# Mutations in a minibinder against an Actinomycetes SWIM-type domain-containing protein

Target, a SWIM-type domain-containing protein (possibly one domain of it): MADDDFGYTTWGRDWVRLAQPLRVTRPDPRLPRARALAKGGKVEVTIGAGKIRGTVEHGRTTPEVSIEVTPLSGPALSLIGTQARTVLTDEMYRACTELGHPPVPKLTRVDCTCPDNSGRCIHVLAVFYDMAQRIDDDPRLALDVLTPSDGTDQSETIPQRWTAFDALDPAEYFTVR

Starting minibinder, 77 residues: SKEEKERFRRLIRRLAIEHFRMLLRLHKQGKVSDKDFNDLVDYFEDFMDILKMPNATMAEMLEFLVVFYMTIMRAAQ

In silico complex, binder last:
């Protein structure tokens, strides 16, 4: 049931794989906690141009998460083309993979304002699960993350997420265990 | 059913508390480090939070319990 809520689509599955890589052989106590935060509506995200900015309500704190990914290659973008505006299919995913440009999210930066700040804290993992859930509902969202900005999209000017981050009291983060 | 789920929730909560008491004993005996203990206390707080969520499934509640037990046992070496 918990696994059925996240990453049940081809496009969404890769985001679950960021949280739980296939080679992990022991239970990770961060994973059920991260899934619970995502399912509980504790995660808010803003997405665009290879970037995800998120906030995660956790206990008395609301850490901010910042994630950057490598954009899709030119050949992968050409293959997906305008067809993705209406439907993003498993066949498009497979075609990109066969072209040698699998549309897998590759992390280039991962930050969290929490004291852990390990790149794999429960807040970062919660954002991965939240993204998987959103992409399961609408695979086109995966392209919003993976598509490079070329100045025709307003996604780079979503100040609300940085305004919320600027409003956080840094001293509270340094005093939270 | 809703009644079955609520009976299950109460059972899982009771078992979670029993596991937390076991954690306290192991820590007092010096078998669990202070760092692992604090991490497991944080886990327990999140566990109690999910047990308060009306839409938490029986599978999710059980996963929290099983992972709690396994993590305590790994830490207690």

The site centred on a target helix carrying Pro29, Pro32, Arg33, Arg35, Ala36 and Lys39, with Arg26, Pro27, His58 and the N-terminus in nearby loops. The binder met this mixture of nonpolar and charged side chains mainly through its second and third helices. All structures and outcomes described here were computed predictions, and none was measured in an assay.

## Y43Q/T57S

Binder Tyr43, in helix 2, lay against target Pro29 and Arg33, while binder Thr57, in a loop, grazed target Lys39. With Y43Q/T57S, the modelled interface deteriorated sharply. No reliable binding pose emerged, and the starting design was retained. Losing the tyrosine ring seemed the likelier cause, although the two mutations were not separated.

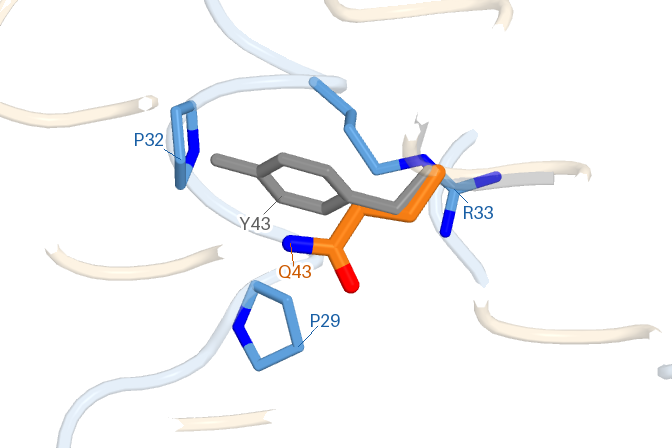
Y43Q near target Pro29, Pro32 and Arg33, with the old side chain gray, the new one orange and target residues blue. Only one of the repeated predictions is pictured each time, with dashes for its possible hydrogen bonds; a bond that most other predictions lack is treated as absent in the text.

## A59E

A59E replaced a binder alanine in helix 3 that only brushed target Met1. The modelled interface deteriorated, and the mutation was dropped. The glutamate found no stable partner, and its charge may have been unwelcome near the target's acidic N-terminal segment.

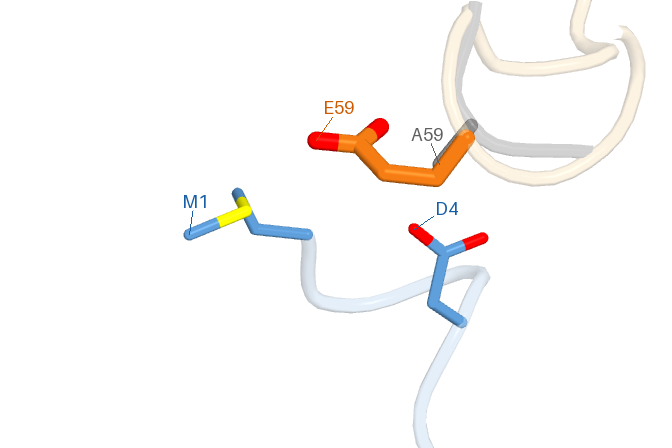
A59E with target Met1 and Asp4.

## E60L

Binder Glu60, in helix 3, touched target Ala2 and formed a salt bridge with target Lys39, but also sat near the like charge of target Asp5. E60L improved the modelled interface and was carried forward. The leucine rested on target Ala36, and binder Asn55 gained a hydrogen bond to the backbone of target Lys39. Nonpolar contact and relief from repulsion probably outweighed the lost salt bridge.

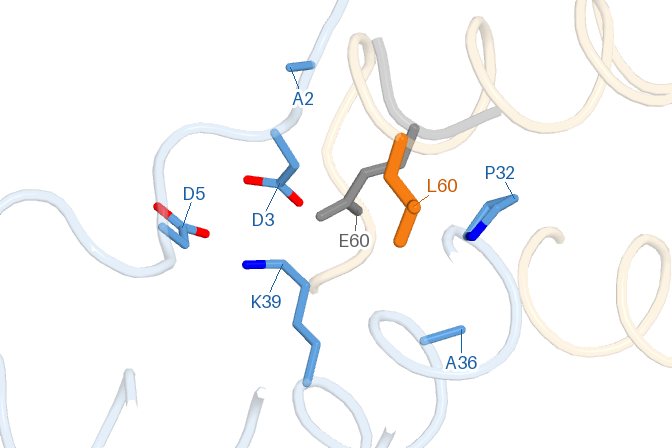
E60L among target Ala2, Asp5, Pro32, Ala36 and Lys39.

## Y43E

Y43E put an acid in place of the binder tyrosine that contacted target Pro29 and Arg33. Relative to the best design so far, the modelled interface deteriorated severely, so tyrosine stayed. The binder could not be placed with confidence, suggesting that a charge complementary to arginine was no substitute for a broad, flat ring.

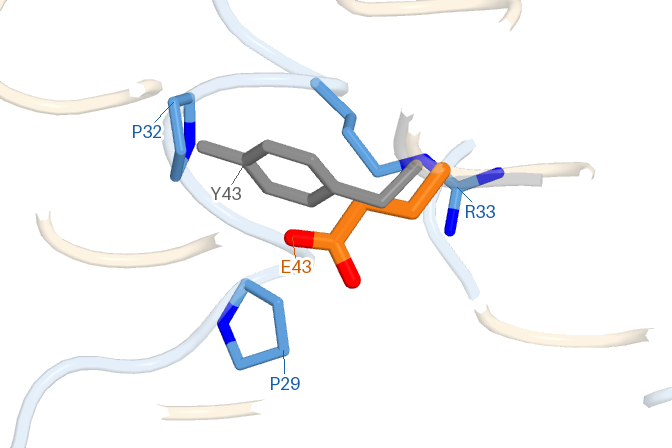
Y43E with target Pro29, Pro32 and Arg33.

## S1G/R74Y

Binder Ser1 had no consistent contact with the target, whereas binder Arg74, in helix 3, lay against target Arg26, bringing two positive charges together. The modelled interface improved with S1G/R74Y, and both mutations joined E60L. Binder Gly1 remained unengaged, while Tyr74 kept the contact with target Arg26. Removing the repulsion plausibly explained the gain, but neither mutation was tested alone.

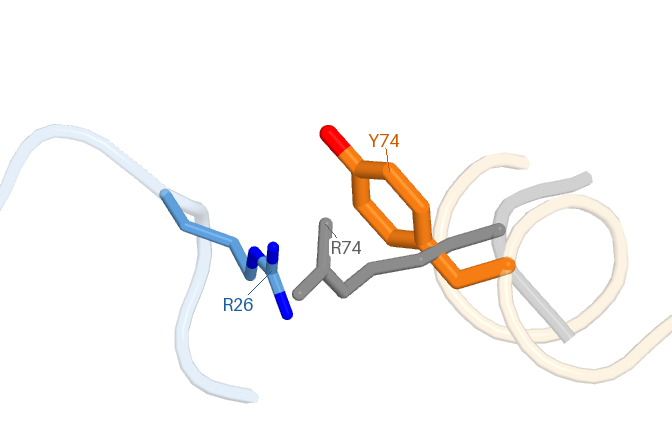
R74Y beside target Arg26.

## A59E with S1G/E60L/R74Y

A59E was next applied to the updated binder, in which Ala59 had no persistent target contact. The modelled interface again deteriorated, and alanine was kept. Binder Glu59 engaged nothing steadily, although Leu60 regained a contact with target Ala36 that came and went between models. These contacts did not explain the result.

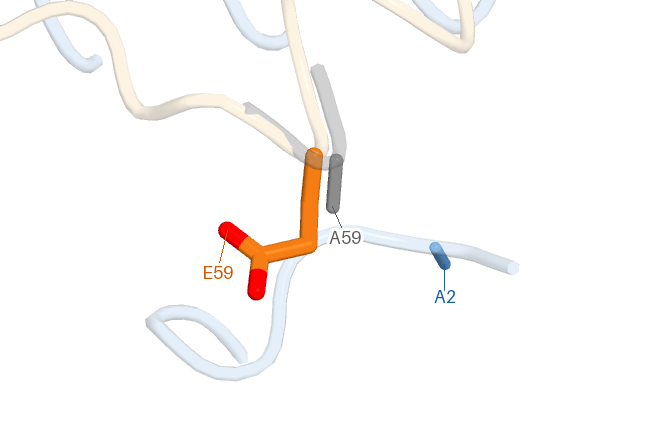
A59E beside target Ala2.

## E63I

Binder Glu63, in helix 3, leaned on target Pro32 and formed a salt bridge with target Arg35. E63I caused a large deterioration in the modelled interface and was discarded. No dependable pose remained. Isoleucine could offer the proline a nonpolar surface but could not pair with the arginine, which probably mattered more.

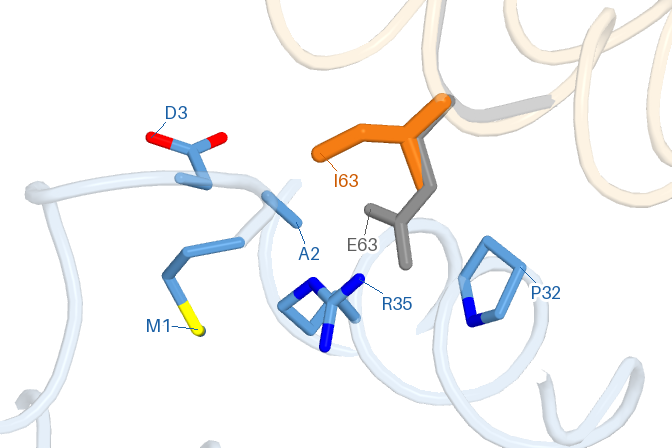
E63I laid onto the earlier design's pose, with target Met1, Ala2, Asp3, Pro32 and Arg35.

## D46Q

From helix 2, binder Asp46 made a salt bridge to target Arg33 and a hydrogen bond to target His58. After D46Q, the modelled interface deteriorated greatly, and aspartate was retained. The complex had no well-defined arrangement. Glutamine, though able to form hydrogen bonds, presumably lacked the charge and short reach that suited these partners.

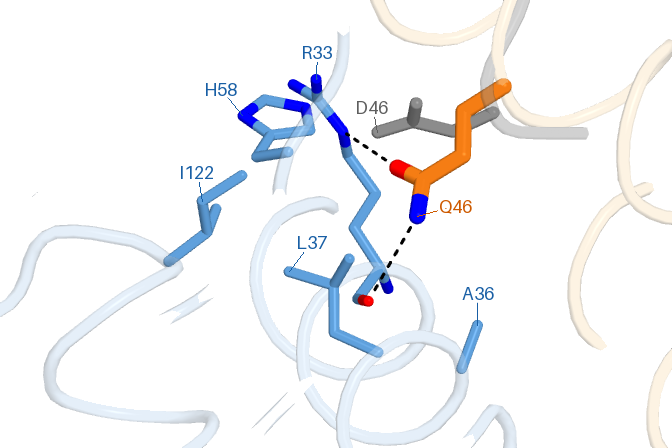
D46Q with target Arg33, Ala36, Leu37, His58 and Ile122.

## I50M

I50M changed a binder isoleucine in helix 2 that touched target Ala36. The modelled interface improved, making this the best design so far. Methionine preserved the contact, and binder Met53 and Leu60 also settled against that alanine. A flexible, unbranched side chain may have let its neighbours close around the small target residue.

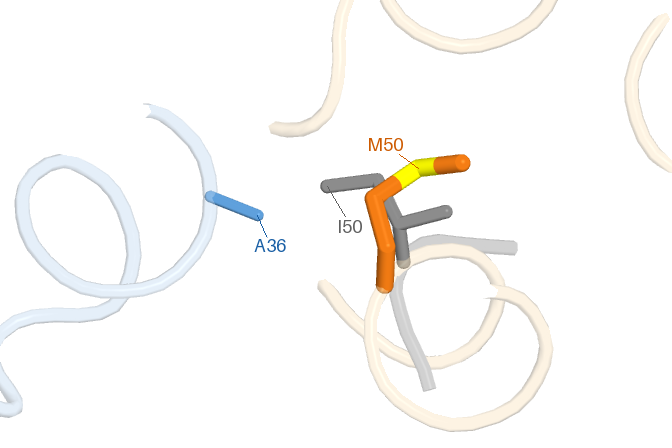
I50M beside target Ala36.

## M50R/Y74R

Binder Met50 covered target Ala36, and binder Tyr74 now lay along target Arg26 and Pro27. With M50R/Y74R, the modelled interface deteriorated steeply, and neither mutation was kept. No credible pose was found. Either arginine could have been responsible, one by bringing charge into a nonpolar cluster and the other by restoring repulsion with target Arg26.

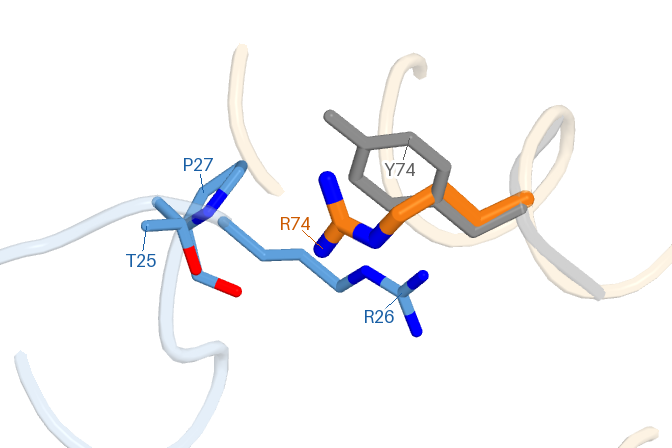
Y74R laid onto the earlier design's pose, with target Thr25, Arg26 and Pro27.

## L62K/F64I

In binder helix 3, Leu62 touched target Met1, while Phe64 spanned target Pro32, Arg33 and Ala36. The modelled interface deteriorated substantially under L62K/F64I, which was set aside. The lysine only skimmed target Met1, and the isoleucine reached just target Pro32. Binder Met53 lost target Ala36, although binder Thr71 gained target Pro29. Reduced coverage of the target helix was a likely cause, but the lysine may have contributed.

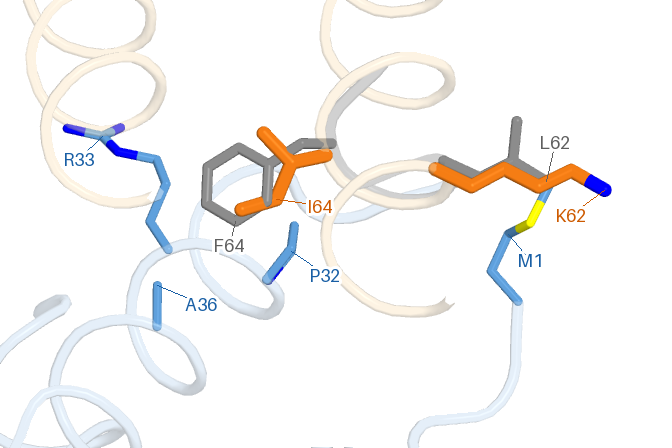
L62K/F64I with target Met1, Pro32, Arg33 and Ala36.

## E63W

E63W exchanged the binder glutamate that met target Pro32 and paired with target Arg35 for tryptophan. A severe deterioration of the modelled interface followed, and glutamate stayed. As with isoleucine, the binder had no reliable placement. The shared result for two differently shaped hydrophobic residues pointed to the lost salt bridge.

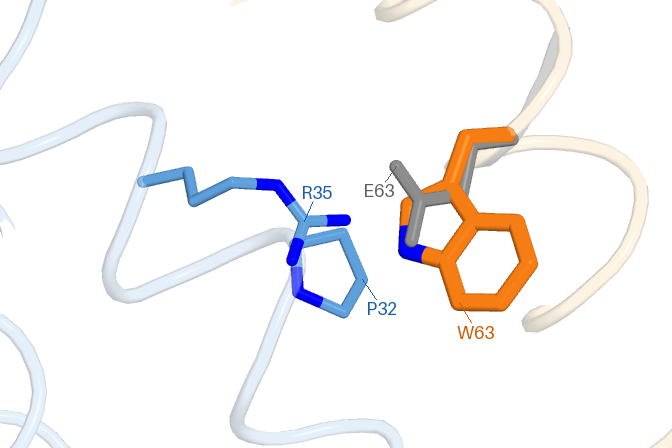
E63W laid onto the earlier design's pose, with target Pro32 and Arg35.

## F64E/Y74W

F64E/Y74W altered two binder rings: Phe64, over target Pro32, Arg33 and Ala36, and Tyr74, against target Arg26 and Pro27. The modelled interface deteriorated sharply, and the pair was rejected. No trustworthy pose resulted. Burying a carboxylate against proline and alanine was probably costly, though an effect of the bulkier tryptophan could not be excluded.

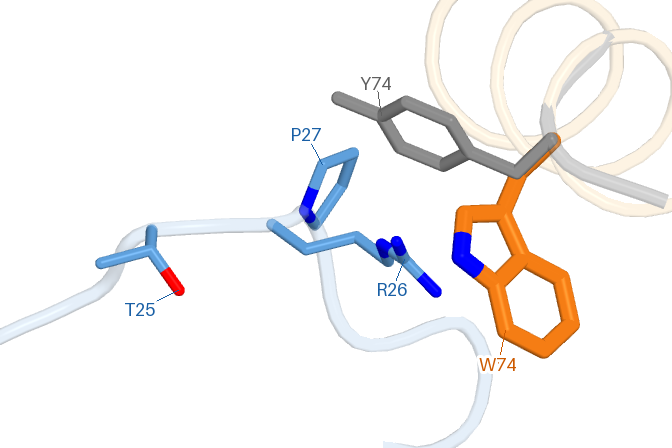
Y74W laid onto the earlier design's pose, with target Thr25, Arg26 and Pro27.

## L62Y/F64W

L62Y/F64W enlarged binder Leu62, which contacted target Met1, and binder Phe64, which covered target Pro32, Arg33 and Ala36. Here the modelled interface deteriorated greatly, leaving the best design so far unchanged. The pose shifted, the tyrosine had no steady partner, and the tryptophan met only target Pro32 and Arg33. Binder Met50 and Met53 both lost target Ala36, and Met53 also lost target Lys39, while binder Thr71 gained target Pro29. Extra bulk at either position may have levered the methionines away.

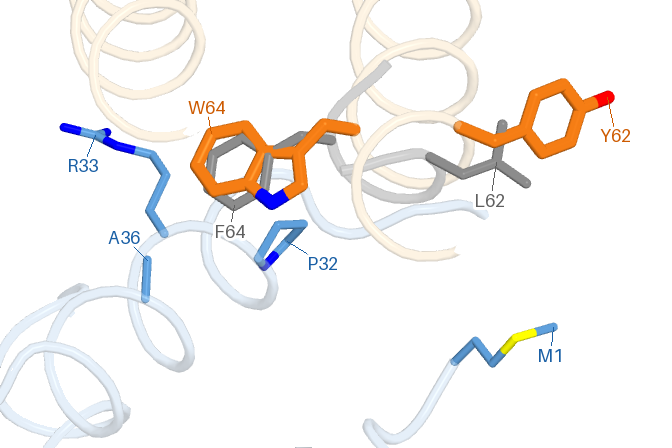
L62Y/F64W with target Met1, Pro32, Arg33 and Ala36.

## Y43H

Y43H placed a smaller ring where binder Tyr43 met target Pro29 and Arg33. The modelled interface was essentially unchanged, and the mutation was not adopted. Histidine held target Arg33 but not Pro29, and binder Val67 lost contact with target Pro27. Alongside the glutamine and glutamate designs, this suggested that a flat ring against the arginine was the important feature.

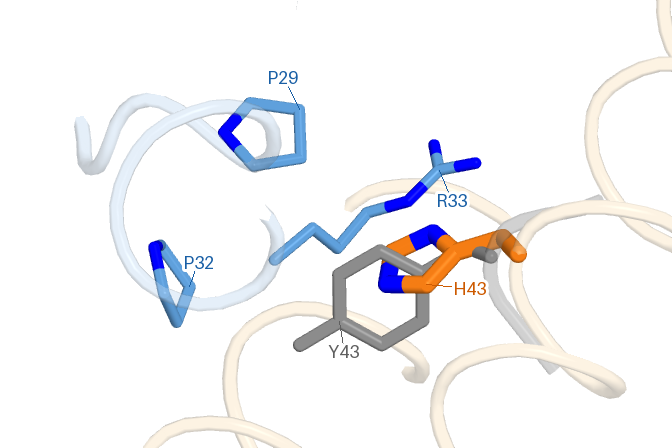
Y43H with target Pro29, Pro32 and Arg33.

## S1G/I50M/E60L/R74Y

The best design overall carried S1G/I50M/E60L/R74Y. Its modelled interface was greatly improved over the start and was predicted with confidence.

Final sequence: GKEEKERFRRLIRRLAIEHFRMLLRLHKQGKVSDKDFNDLVDYFEDFMDMLKMPNATMALMLEFLVVFYMTIMYAAQ

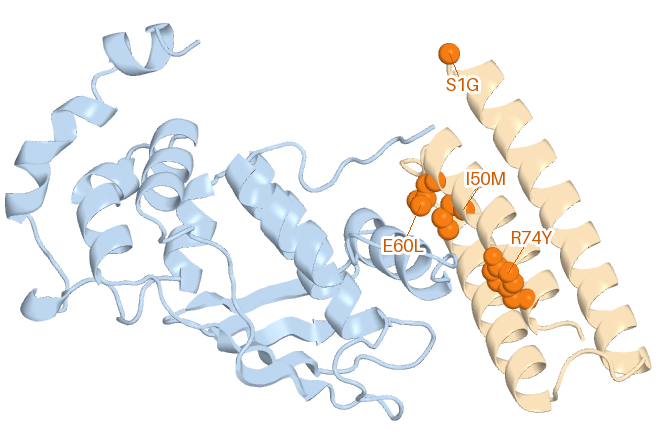
The final complex, with the target pale blue, the binder pale orange and the side chains changed by S1G/I50M/E60L/R74Y as orange spheres.

## What the target favored

The predictions favored a nonpolar centre flanked by specific acids. Binder Phe64 covered target Pro32, Arg33 and Ala36, while binder Met50, Met53 and Leu60 gathered around that alanine. Binder Val67 and Met70 extended the nonpolar surface to target Pro27. Acids were preferred at binder position 46, facing target Arg33 and His58, and at position 63, facing target Arg35. Binder position 43 appeared to need a ring, either tyrosine or histidine. Tyrosine also seemed to suit binder position 74, although that evidence came only from paired mutations.

The predictions argued against removing either of those acids, and against glutamate at binder positions 43, 59 and 60, despite the site's many basic residues. Less certainly, because each came with a second mutation, they disfavored arginine at binder positions 50 and 74, and a smaller, larger or charged replacement for binder Phe64.